# Tuning a minibinder against a NusA N-terminal domain protein

The starting design is a 91-residue minibinder with four helices, which rests mainly its first and fourth against a largely helical face of the target. That target is a transcription factor NusA N-terminal domain-containing protein from an Actinomycetota bacterium, and the sequence here may be just one domain of it.

Target: MKLGSDIKQAIESLALDKGVDVDSMYEALVSAFRSAYMRIPGAAEEARVTLDPDSGEITVYAQELDVDGNVIKEWEPDISDSDLEE

Starting design: MSKEELESIIIALIKIMSNPEGHKEKIELLADAIIDFVEEELEKDDNEFLKWLKEAAESVKSIDSPKKQVALLIVVAAALLKYMEEKEKKQ

The two are predicted to dock like this:
């Protein structure tokens, strides 16, 4: 998903006006996406979310872990309009 | 209004990110929901951070690009979720 420069501009605008650290805003964004994904019915046991600070691309990766906590499988889940629940 | 409802708004925004142009009406509905959320929180705790988030959310309707609208709403919603989480820790 490519909202890159638009997200970067939005974060910089909010950070500049309030003196909030840009890295803290990126961390908030990653955390919010992970929390929201984990609420979707059928969500994987774990997930990681990446935000590329240069491109602003946000990607959700669903993860399957073994008993020791190692990632054994990782994929991009299909989060589409057909799966949207309110 | 609850943190869980805010998370649902974020899920909707994530799904719209793939085709913002096709969801212009939904973008505006989500902006209104975020504005209502912030206004409700301002009644409980009048602070400058919430006022600024409200102004940011209200400005979405003046933006001419659905991609930029979604980007700003996602950032505002994430900041609100962080605010709610920190508020819970103080109680």
């Amino acid at each position: 998903m490519k909202l890159g420069s638009d997200i970067k501009q939005a974060i910089e605008s909010l950070a500049l006006d309030k003196g909030v650290d840009v890295d803290s805003m990126y961390e908030a964004l990653v955390s919010a996406f992970r929390s929201a994904y984990m609420r979707i019915p059928g969500a994987a046991e774990e997930a990681r979310v990446t935000l590329d600070p240069d491109s602003g691309e946000i990607t959700v990766y669903a993860q399957e872990l073994d008993v020791d906590g190692n990632v054994i499988k990782e994929w991009e889940p299909d989060i589409s309009d057909s799966d949207l629940e309110e | 209004m609850s943190k869980e409802e805010l998370e649902s708004i974020i899920i909707a925004l994530i799904k719209i990110m793939s085709n913002p142009e096709g969801h212009k009406e939904k973008i505006e509905l989500l902006a209104d929901a975020i504005i209502d959320f912030v206004e409700e929180e301002l009644e409980k705790d009048d602070n400058e951070f919430l006022k600024w988030l409200k102004e940011a959310a209200e400005s979405v309707k003046s933006i001419d690009s659905p991609k930029k609208q979604v980007a700003l709403l996602i950032v505002v919603a994430a900041a609100l979720l962080k605010y709610m989480e920190e508020k819970e820790k103080k109680q």

Every structure and outcome below is computed, so nothing said about binding has been measured.

On the binder's helix 1, Glu4 and Glu7 meet target Arg39, Ile10 and Ile11 cover target Ala36, and Ile14 and Met17 lie against target Phe33. On helix 4, Ile74 also reaches target Phe33, while Val75 sits on target Ala10, Ile11 and Leu14. From helix 3, binder Trp52 leans on target Leu14 and Lys18 and hydrogen-bonds to Asp17.

## The polar rim and its neighbours

Round 1 tries E4D/A56I. Binder Glu4 rests against target Arg39, and binder Ala56 only grazes target Leu14. The variant ranks worse than the start and is dropped. It has no reliably predicted pose, so there are no new contacts to read. The shorter aspartate may reach the arginine less well, or isoleucine may crowd its surroundings.

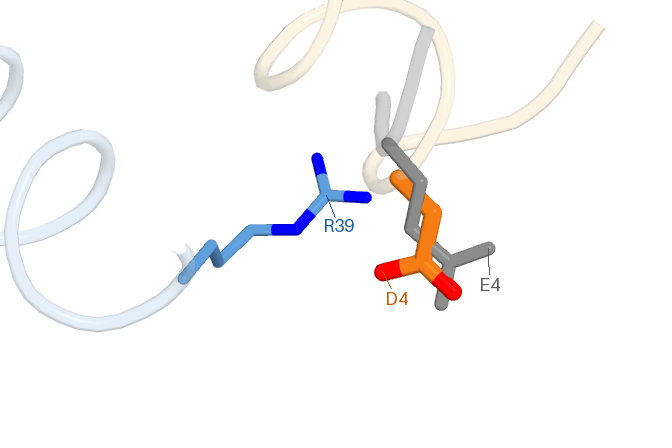
E4D is shown near target Arg39, with the old side chain gray, the new one orange and the target's residue blue. Only one of the repeated predictions is pictured each time, with dashes for its possible hydrogen bonds; a bond that most other predictions lack is treated as absent in the text.

Round 2 makes S8D/E85Q, again from the start. Binder Ser8 brushes target Arg39, and binder Glu85 has no lasting partner on the target. This version is expected to be a stronger binder and becomes the best design so far. Asp8 forms a salt bridge with target Arg39, and Gln85 hydrogen-bonds to target Ser31 and Ser35. An acid complements arginine's charge, and an amide can both donate to and accept from serine hydroxyls, so either change could be responsible.

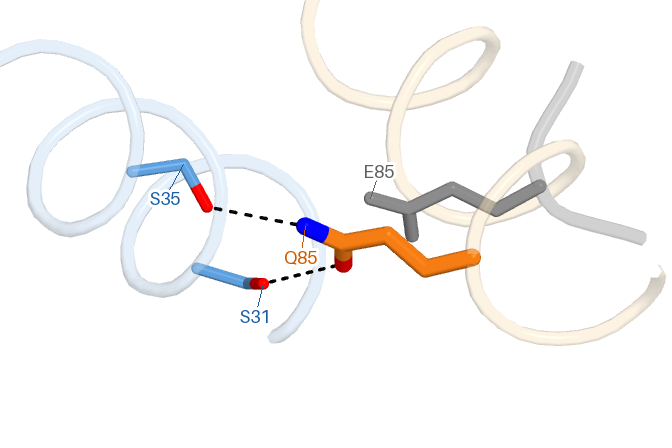
E85Q is shown with target Ser31 and Ser35.

Round 3 combines K15N/H23Q/A78V. Binder Lys15 and His23 both touch target Leu84, while binder Ala78 sits against target Leu29. The result is far inferior by the score, and none of the changes is kept. No trustworthy pose emerges. Lost packing around target Leu84 and crowding by the branched valine are both plausible, but they cannot be told apart.

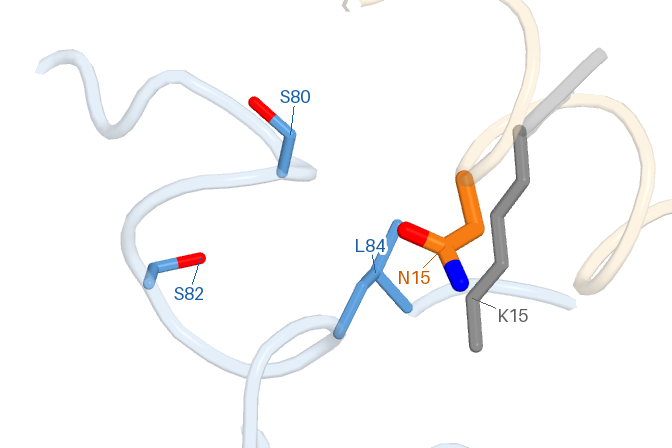
K15N is shown with target Ser80, Ser82 and Leu84.

## Along helix 4

Round 4 tests K67R/L72T. Binder Lys67 lies on target Leu3, and binder Leu72 contacts target Ala10 and Leu14. The pair ranks better and is carried forward. Arg67 keeps the Leu3 contact, hydrogen-bonds to the backbone of target Lys2 and forms a salt bridge with target Asp6. Thr72 only skims target Ala10. Arginine's broad guanidinium group can serve several partners at once, which may outweigh the packing given up at position 72, though neither change is tested alone.

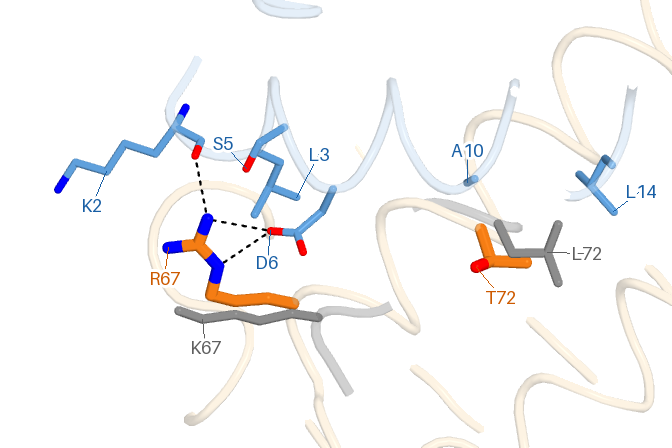
K67R/L72T is shown with target Lys2, Leu3, Asp6, Ala10 and Leu14.

Round 5 makes the single change A78L, where the binder's alanine meets target Leu29. It is expected to be a much weaker binder, so alanine stays. Leu78 touches target Ala28 as well as Leu29, but the whole pose moves. Binder Ile10 and Ile11 leave target Ala36, and binder Glu7 trades its packing on target Arg39 for contacts with Ala32 and Ser35. The likely reading is that the helices approach too closely here for leucine, so extra bulk displaces other parts of the interface.

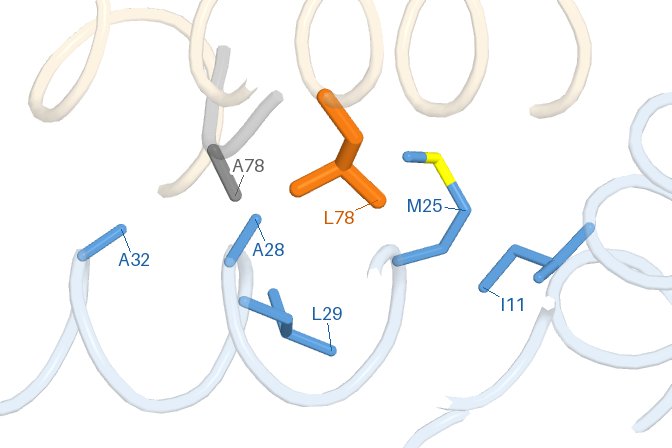
A78L is shown with target Ile11, Met25, Ala28, Leu29 and Ala32.

## Around target Phe33 and the C-terminal loop

Round 6 brings in I14M/K26H/A79L. Binder Ile14 contacts target Phe33 and Ile79, while binder Lys26 and Ala79 just reach target Glu86 and Met25, respectively. The trio is superior by the score and joins the best design so far. Met14 keeps both partners, His26 lightly touches target Leu84, and Leu79 settles against target Met25. Binder Arg67 gains packing on target Asp6 but loses its backbone hydrogen bond. Better hydrophobic filling is a reasonable explanation, with position 79 apparently offering room that position 78 lacks.

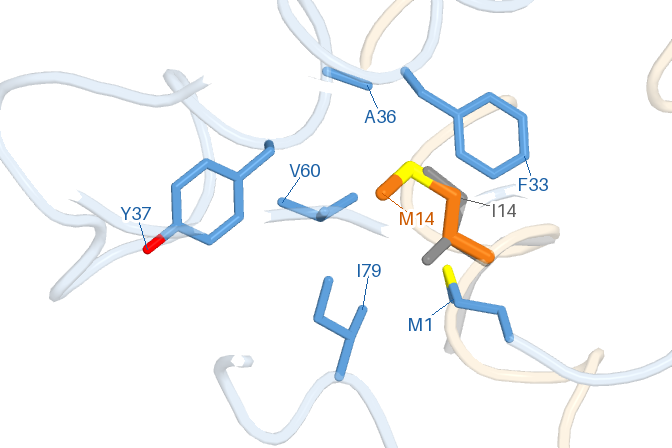
I14M is shown with target Met1, Phe33, Tyr37, Val60 and Ile79.

Round 7 tries A56S/I74F. Binder Ala56 is at the fringe of target Leu14, and binder Ile74 presses on target Phe33. The variant ranks worse and is set aside. Ser56 remains marginal, Phe74 adds target Leu29 to its contacts, and binder Arg67 regains its hydrogen bond to target Lys2. Added contacts need not mean a better fit: the ring may be awkward here, or serine may make helix 3 less stable.

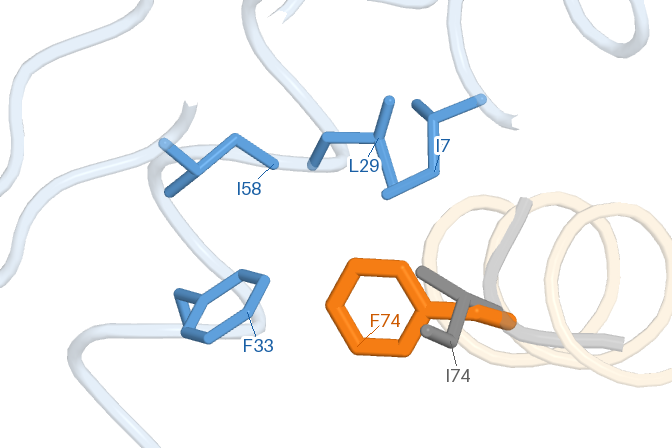
I74F is shown with target Ile7, Leu29, Phe33 and Ile58.

Round 8 makes K15I/I74F. Binder Lys15 now lies along target Ser80 and Leu84, with Ile74 still on target Phe33. This design ranks far worse and is discarded. Ile15 holds only the Leu84 contact, and Phe74 stays on Phe33. This target loop is rich in acidic residues, so replacing a flexible positive side chain with a branched hydrophobic one may add to any cost of the ring.

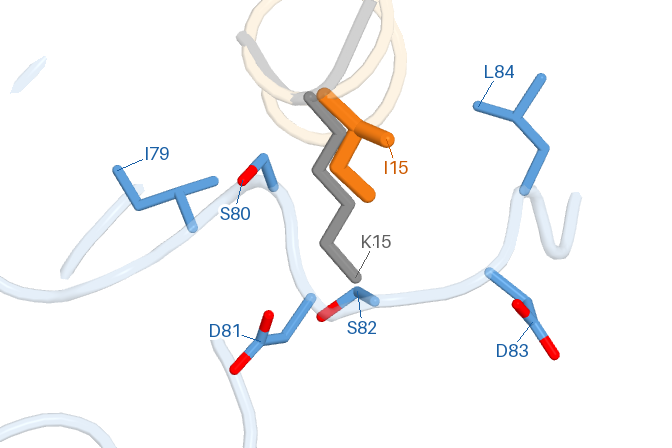
K15I is shown with the target stretch from Ile79 to Leu84.

Round 9 tests I11A, at a binder residue that touches target Ala36, Arg39 and Ile40. The two designs are about level by the score, and Ile11 is retained. Ala11 still reaches Ala36 and Ile40. Binder Lys15 picks up target Ile40, while binder Glu7 gains target Ser35 and loses its salt bridge to Arg39. The neighbours seem able to adjust, suggesting that a large side chain is optional here.

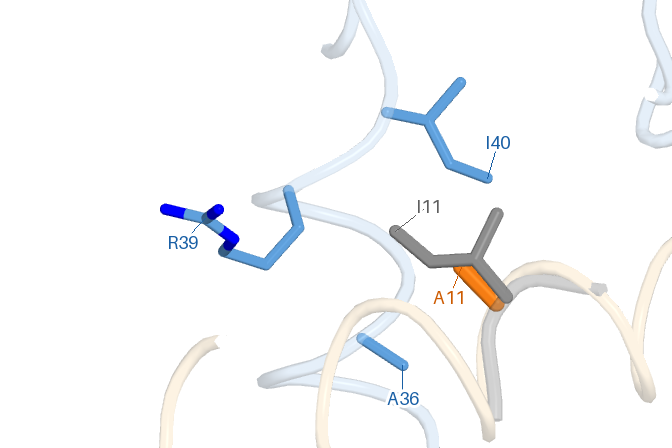
I11A is shown with target Ala36, Arg39 and Ile40.

Round 10 combines G22R/I74F. Binder Gly22 makes no persistent contact with the target, and binder Ile74 meets target Phe33. The variant is expected to be a weaker binder and is not kept. Arg22 finds no steady partner, Phe74 remains on Phe33, and binder Arg67 recovers its backbone hydrogen bond. These contacts do not explain the decline, which could come from the ring's shape or from replacing a flexible glycine.

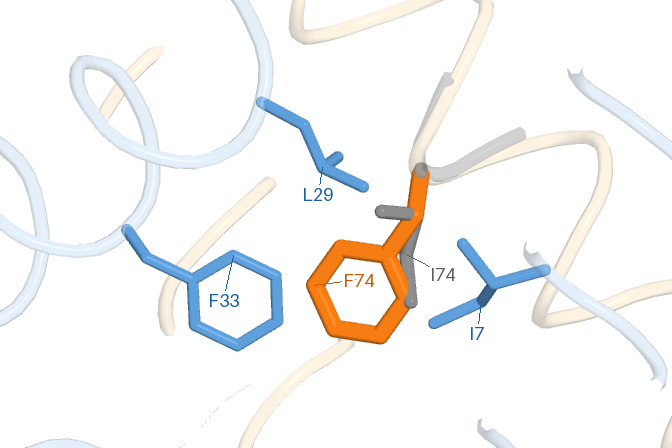
I74F is shown with target Ile7, Leu29 and Phe33.

Round 11 makes K15W alone, replacing the binder lysine beside target Ser80 and Leu84. It is inferior by the score, so lysine stays. Trp15 contacts target Ile79 in place of those two residues. With the change isolated, this is better evidence that a flexible, positive side chain suits the acidic loop more than a bulky aromatic one.

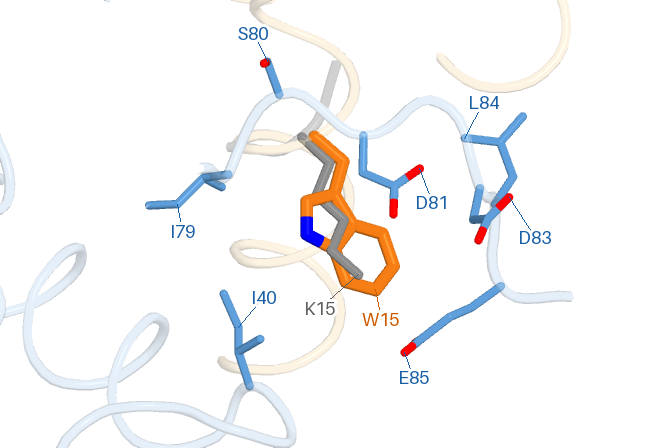
K15W is shown with target Ile40, Ile79, Ser80, Asp81, Asp83 and Leu84.

Round 12 applies M14I, restoring the original residue where the binder's methionine touches target Phe33 and Ile79. The reversion ranks worse, and Met14 remains. Isoleucine has the same two partners, so the difference probably lies in shape, with unbranched methionine bending to fit between them. This isolates one change from round 6 and shows that Met14 contributes in its own right.

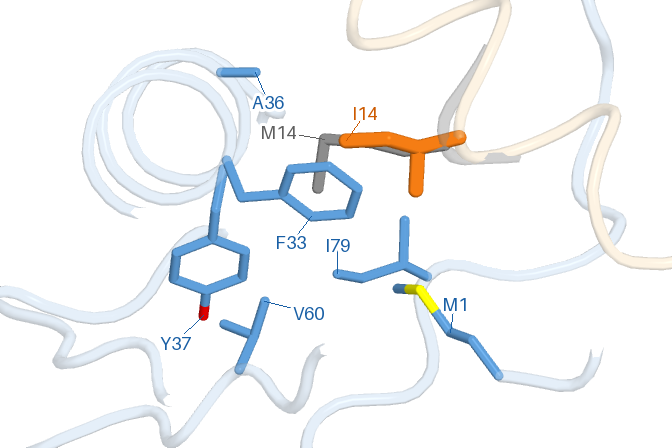
M14I is shown with target Met1, Phe33, Tyr37, Val60 and Ile79.

## The target's N-terminus and the binder's helix 2

Round 13 tries M17A/I74F. Binder Met17 spans target Met1, Leu3 and Phe33, sharing the last with binder Ile74. The pair is expected to be a weaker binder and is dropped. Ala17 loses Phe33, while Phe74 touches all three target residues. Binder Lys15 also loses target Ser80, and binder Pro20 loses target Leu3. The ring seems to occupy some of the vacated space without reproducing methionine's fit.

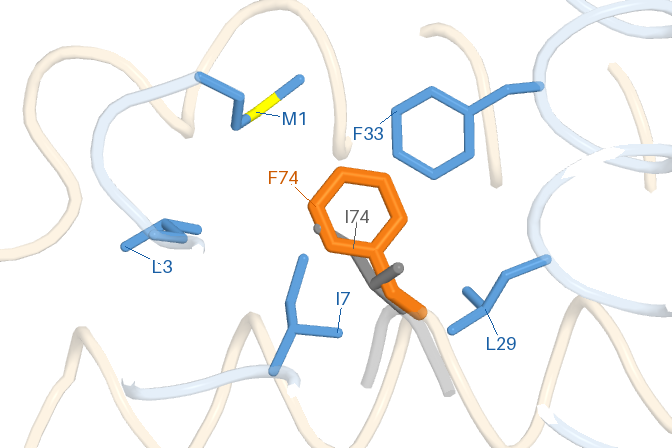
I74F is shown with target Met1, Leu3, Ile7, Leu29 and Phe33.

Round 14 makes L29R in the binder's helix 2, where the leucine has no sustained contact with the target. It ranks better and becomes the best design so far. Arg29 has no steady target partner either, so contacts do not account for the gain. A positive charge might favor association with this acidic target from a distance, or arginine might simply suit the binder's own fold.

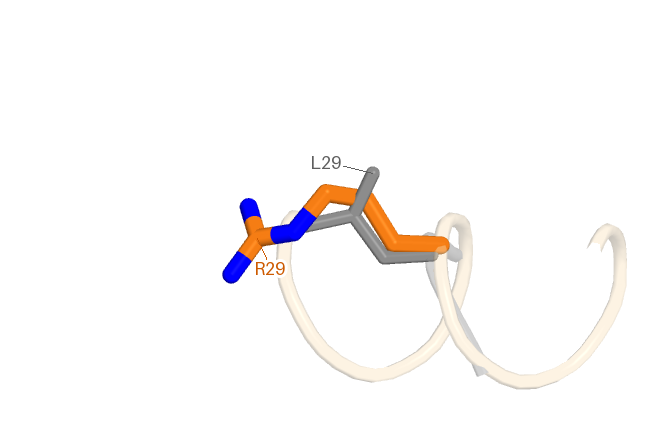
L29R is shown with no target residue near enough to draw.

Round 15 combines S18N/G22R/I74F. Binder Ser18 grazes target Lys2 and Ser80, Gly22 has no regular partner, and Ile74 lies on target Phe33. The design is far inferior by the score and is discarded. Asn18 brushes target Lys2 and Ile79, Arg22 just reaches target Asp81, and Phe74 keeps Phe33. Binder Lys15 gains a salt bridge to target Asp83, and binder Glu7 a hydrogen bond to target Ser35. However, binder Met17 and Pro20 lose target Met1 and Leu3, respectively, and the new polar contacts may be poor compensation for that hydrophobic packing.

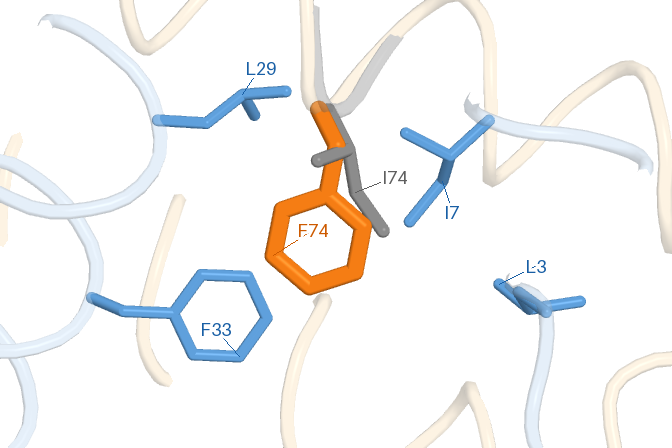
I74F is shown with target Leu3, Ile7, Leu29 and Phe33.

Round 16 makes M17A/I74F with binder Arg29 now in place. As before, binder Met17 touches target Met1, Leu3 and Phe33, and binder Ile74 touches Phe33. The variant ranks worse, and neither change is kept. Ala17 again loses Phe33, while Phe74 contacts Met1 and Phe33. Binder Pro20 and Val75 lose target Leu3 and Leu29, respectively, and binder Lys15 moves from target Asp81 to Asp83. Shifting bulk from one helix to the other again appears to loosen the surrounding packing.

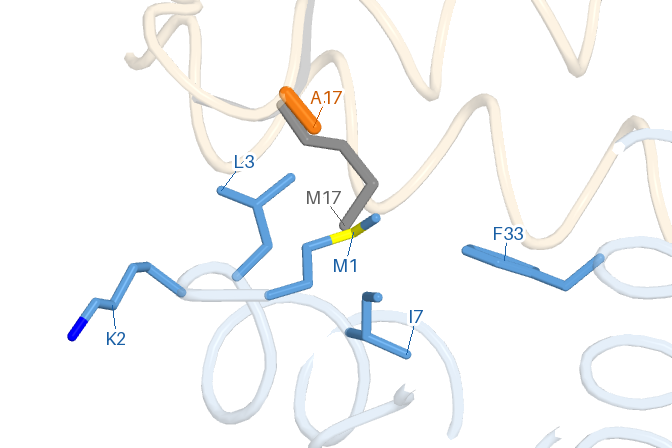
M17A is shown with target Met1, Lys2, Leu3, Ile7 and Phe33.

## The interface as a whole

The overall best is the design from round 14, carrying S8D/I14M/K26H/L29R/K67R/L72T/A79L/E85Q. It ranks far better than the start, and its interface is predicted with confidence.

Final design: MSKEELEDIIIALMKIMSNPEGHKEHIERLADAIIDFVEEELEKDDNEFLKWLKEAAESVKSIDSPRKQVATLIVVAALLLKYMQEKEKKQ

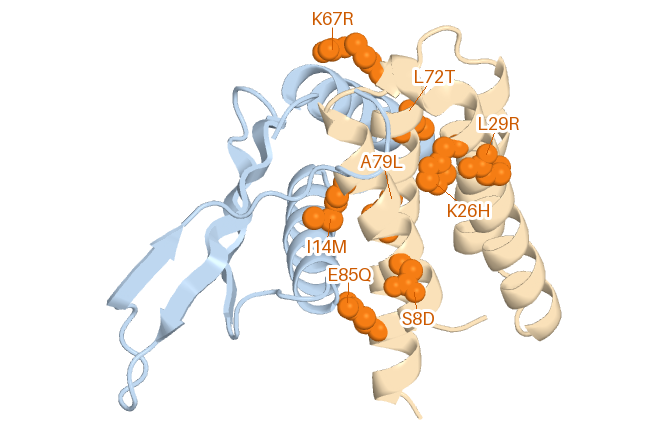
The final complex is shown with the target pale blue, the binder pale orange and the side chains that differ from the start as orange spheres.

The predictions favor a closely fitted, aliphatic centre. Binder Met14, Met17 and Ile74 surround target Phe33, with methionine preferred over isoleucine at 14. Binder Val75, Leu79 and Leu81 extend that surface over target Leu14, Met25 and Ala32, and a small Ala78 sits against target Leu29. Binder Pro20 and Val70 help cover target Leu3. Binder Trp52 keeps its packing and its hydrogen bond to target Asp17, although no round tests it.

At the rim, the predictions favor complementary charge: binder Glu7 and Asp8 against target Arg39, binder Arg67 against target Asp6, and binder Lys15 beside the acidic loop. Away from the contact surface, they prefer arginine to leucine at binder position 29. The hydrogen bonds first made by binder Gln85 do not persist in the final model, so its value is uncertain, and position 11 tolerates alanine.

The clearest things to avoid are leucine's bulk at binder position 78 and tryptophan at 15, where every variant lacking lysine ranks lower. Every design with Phe74 also falls behind, including both with Ala17, although neither change is ever made alone. Overall, the predictions favor side chains that fit the available space and preserve their neighbours' packing over those that merely touch more of the target.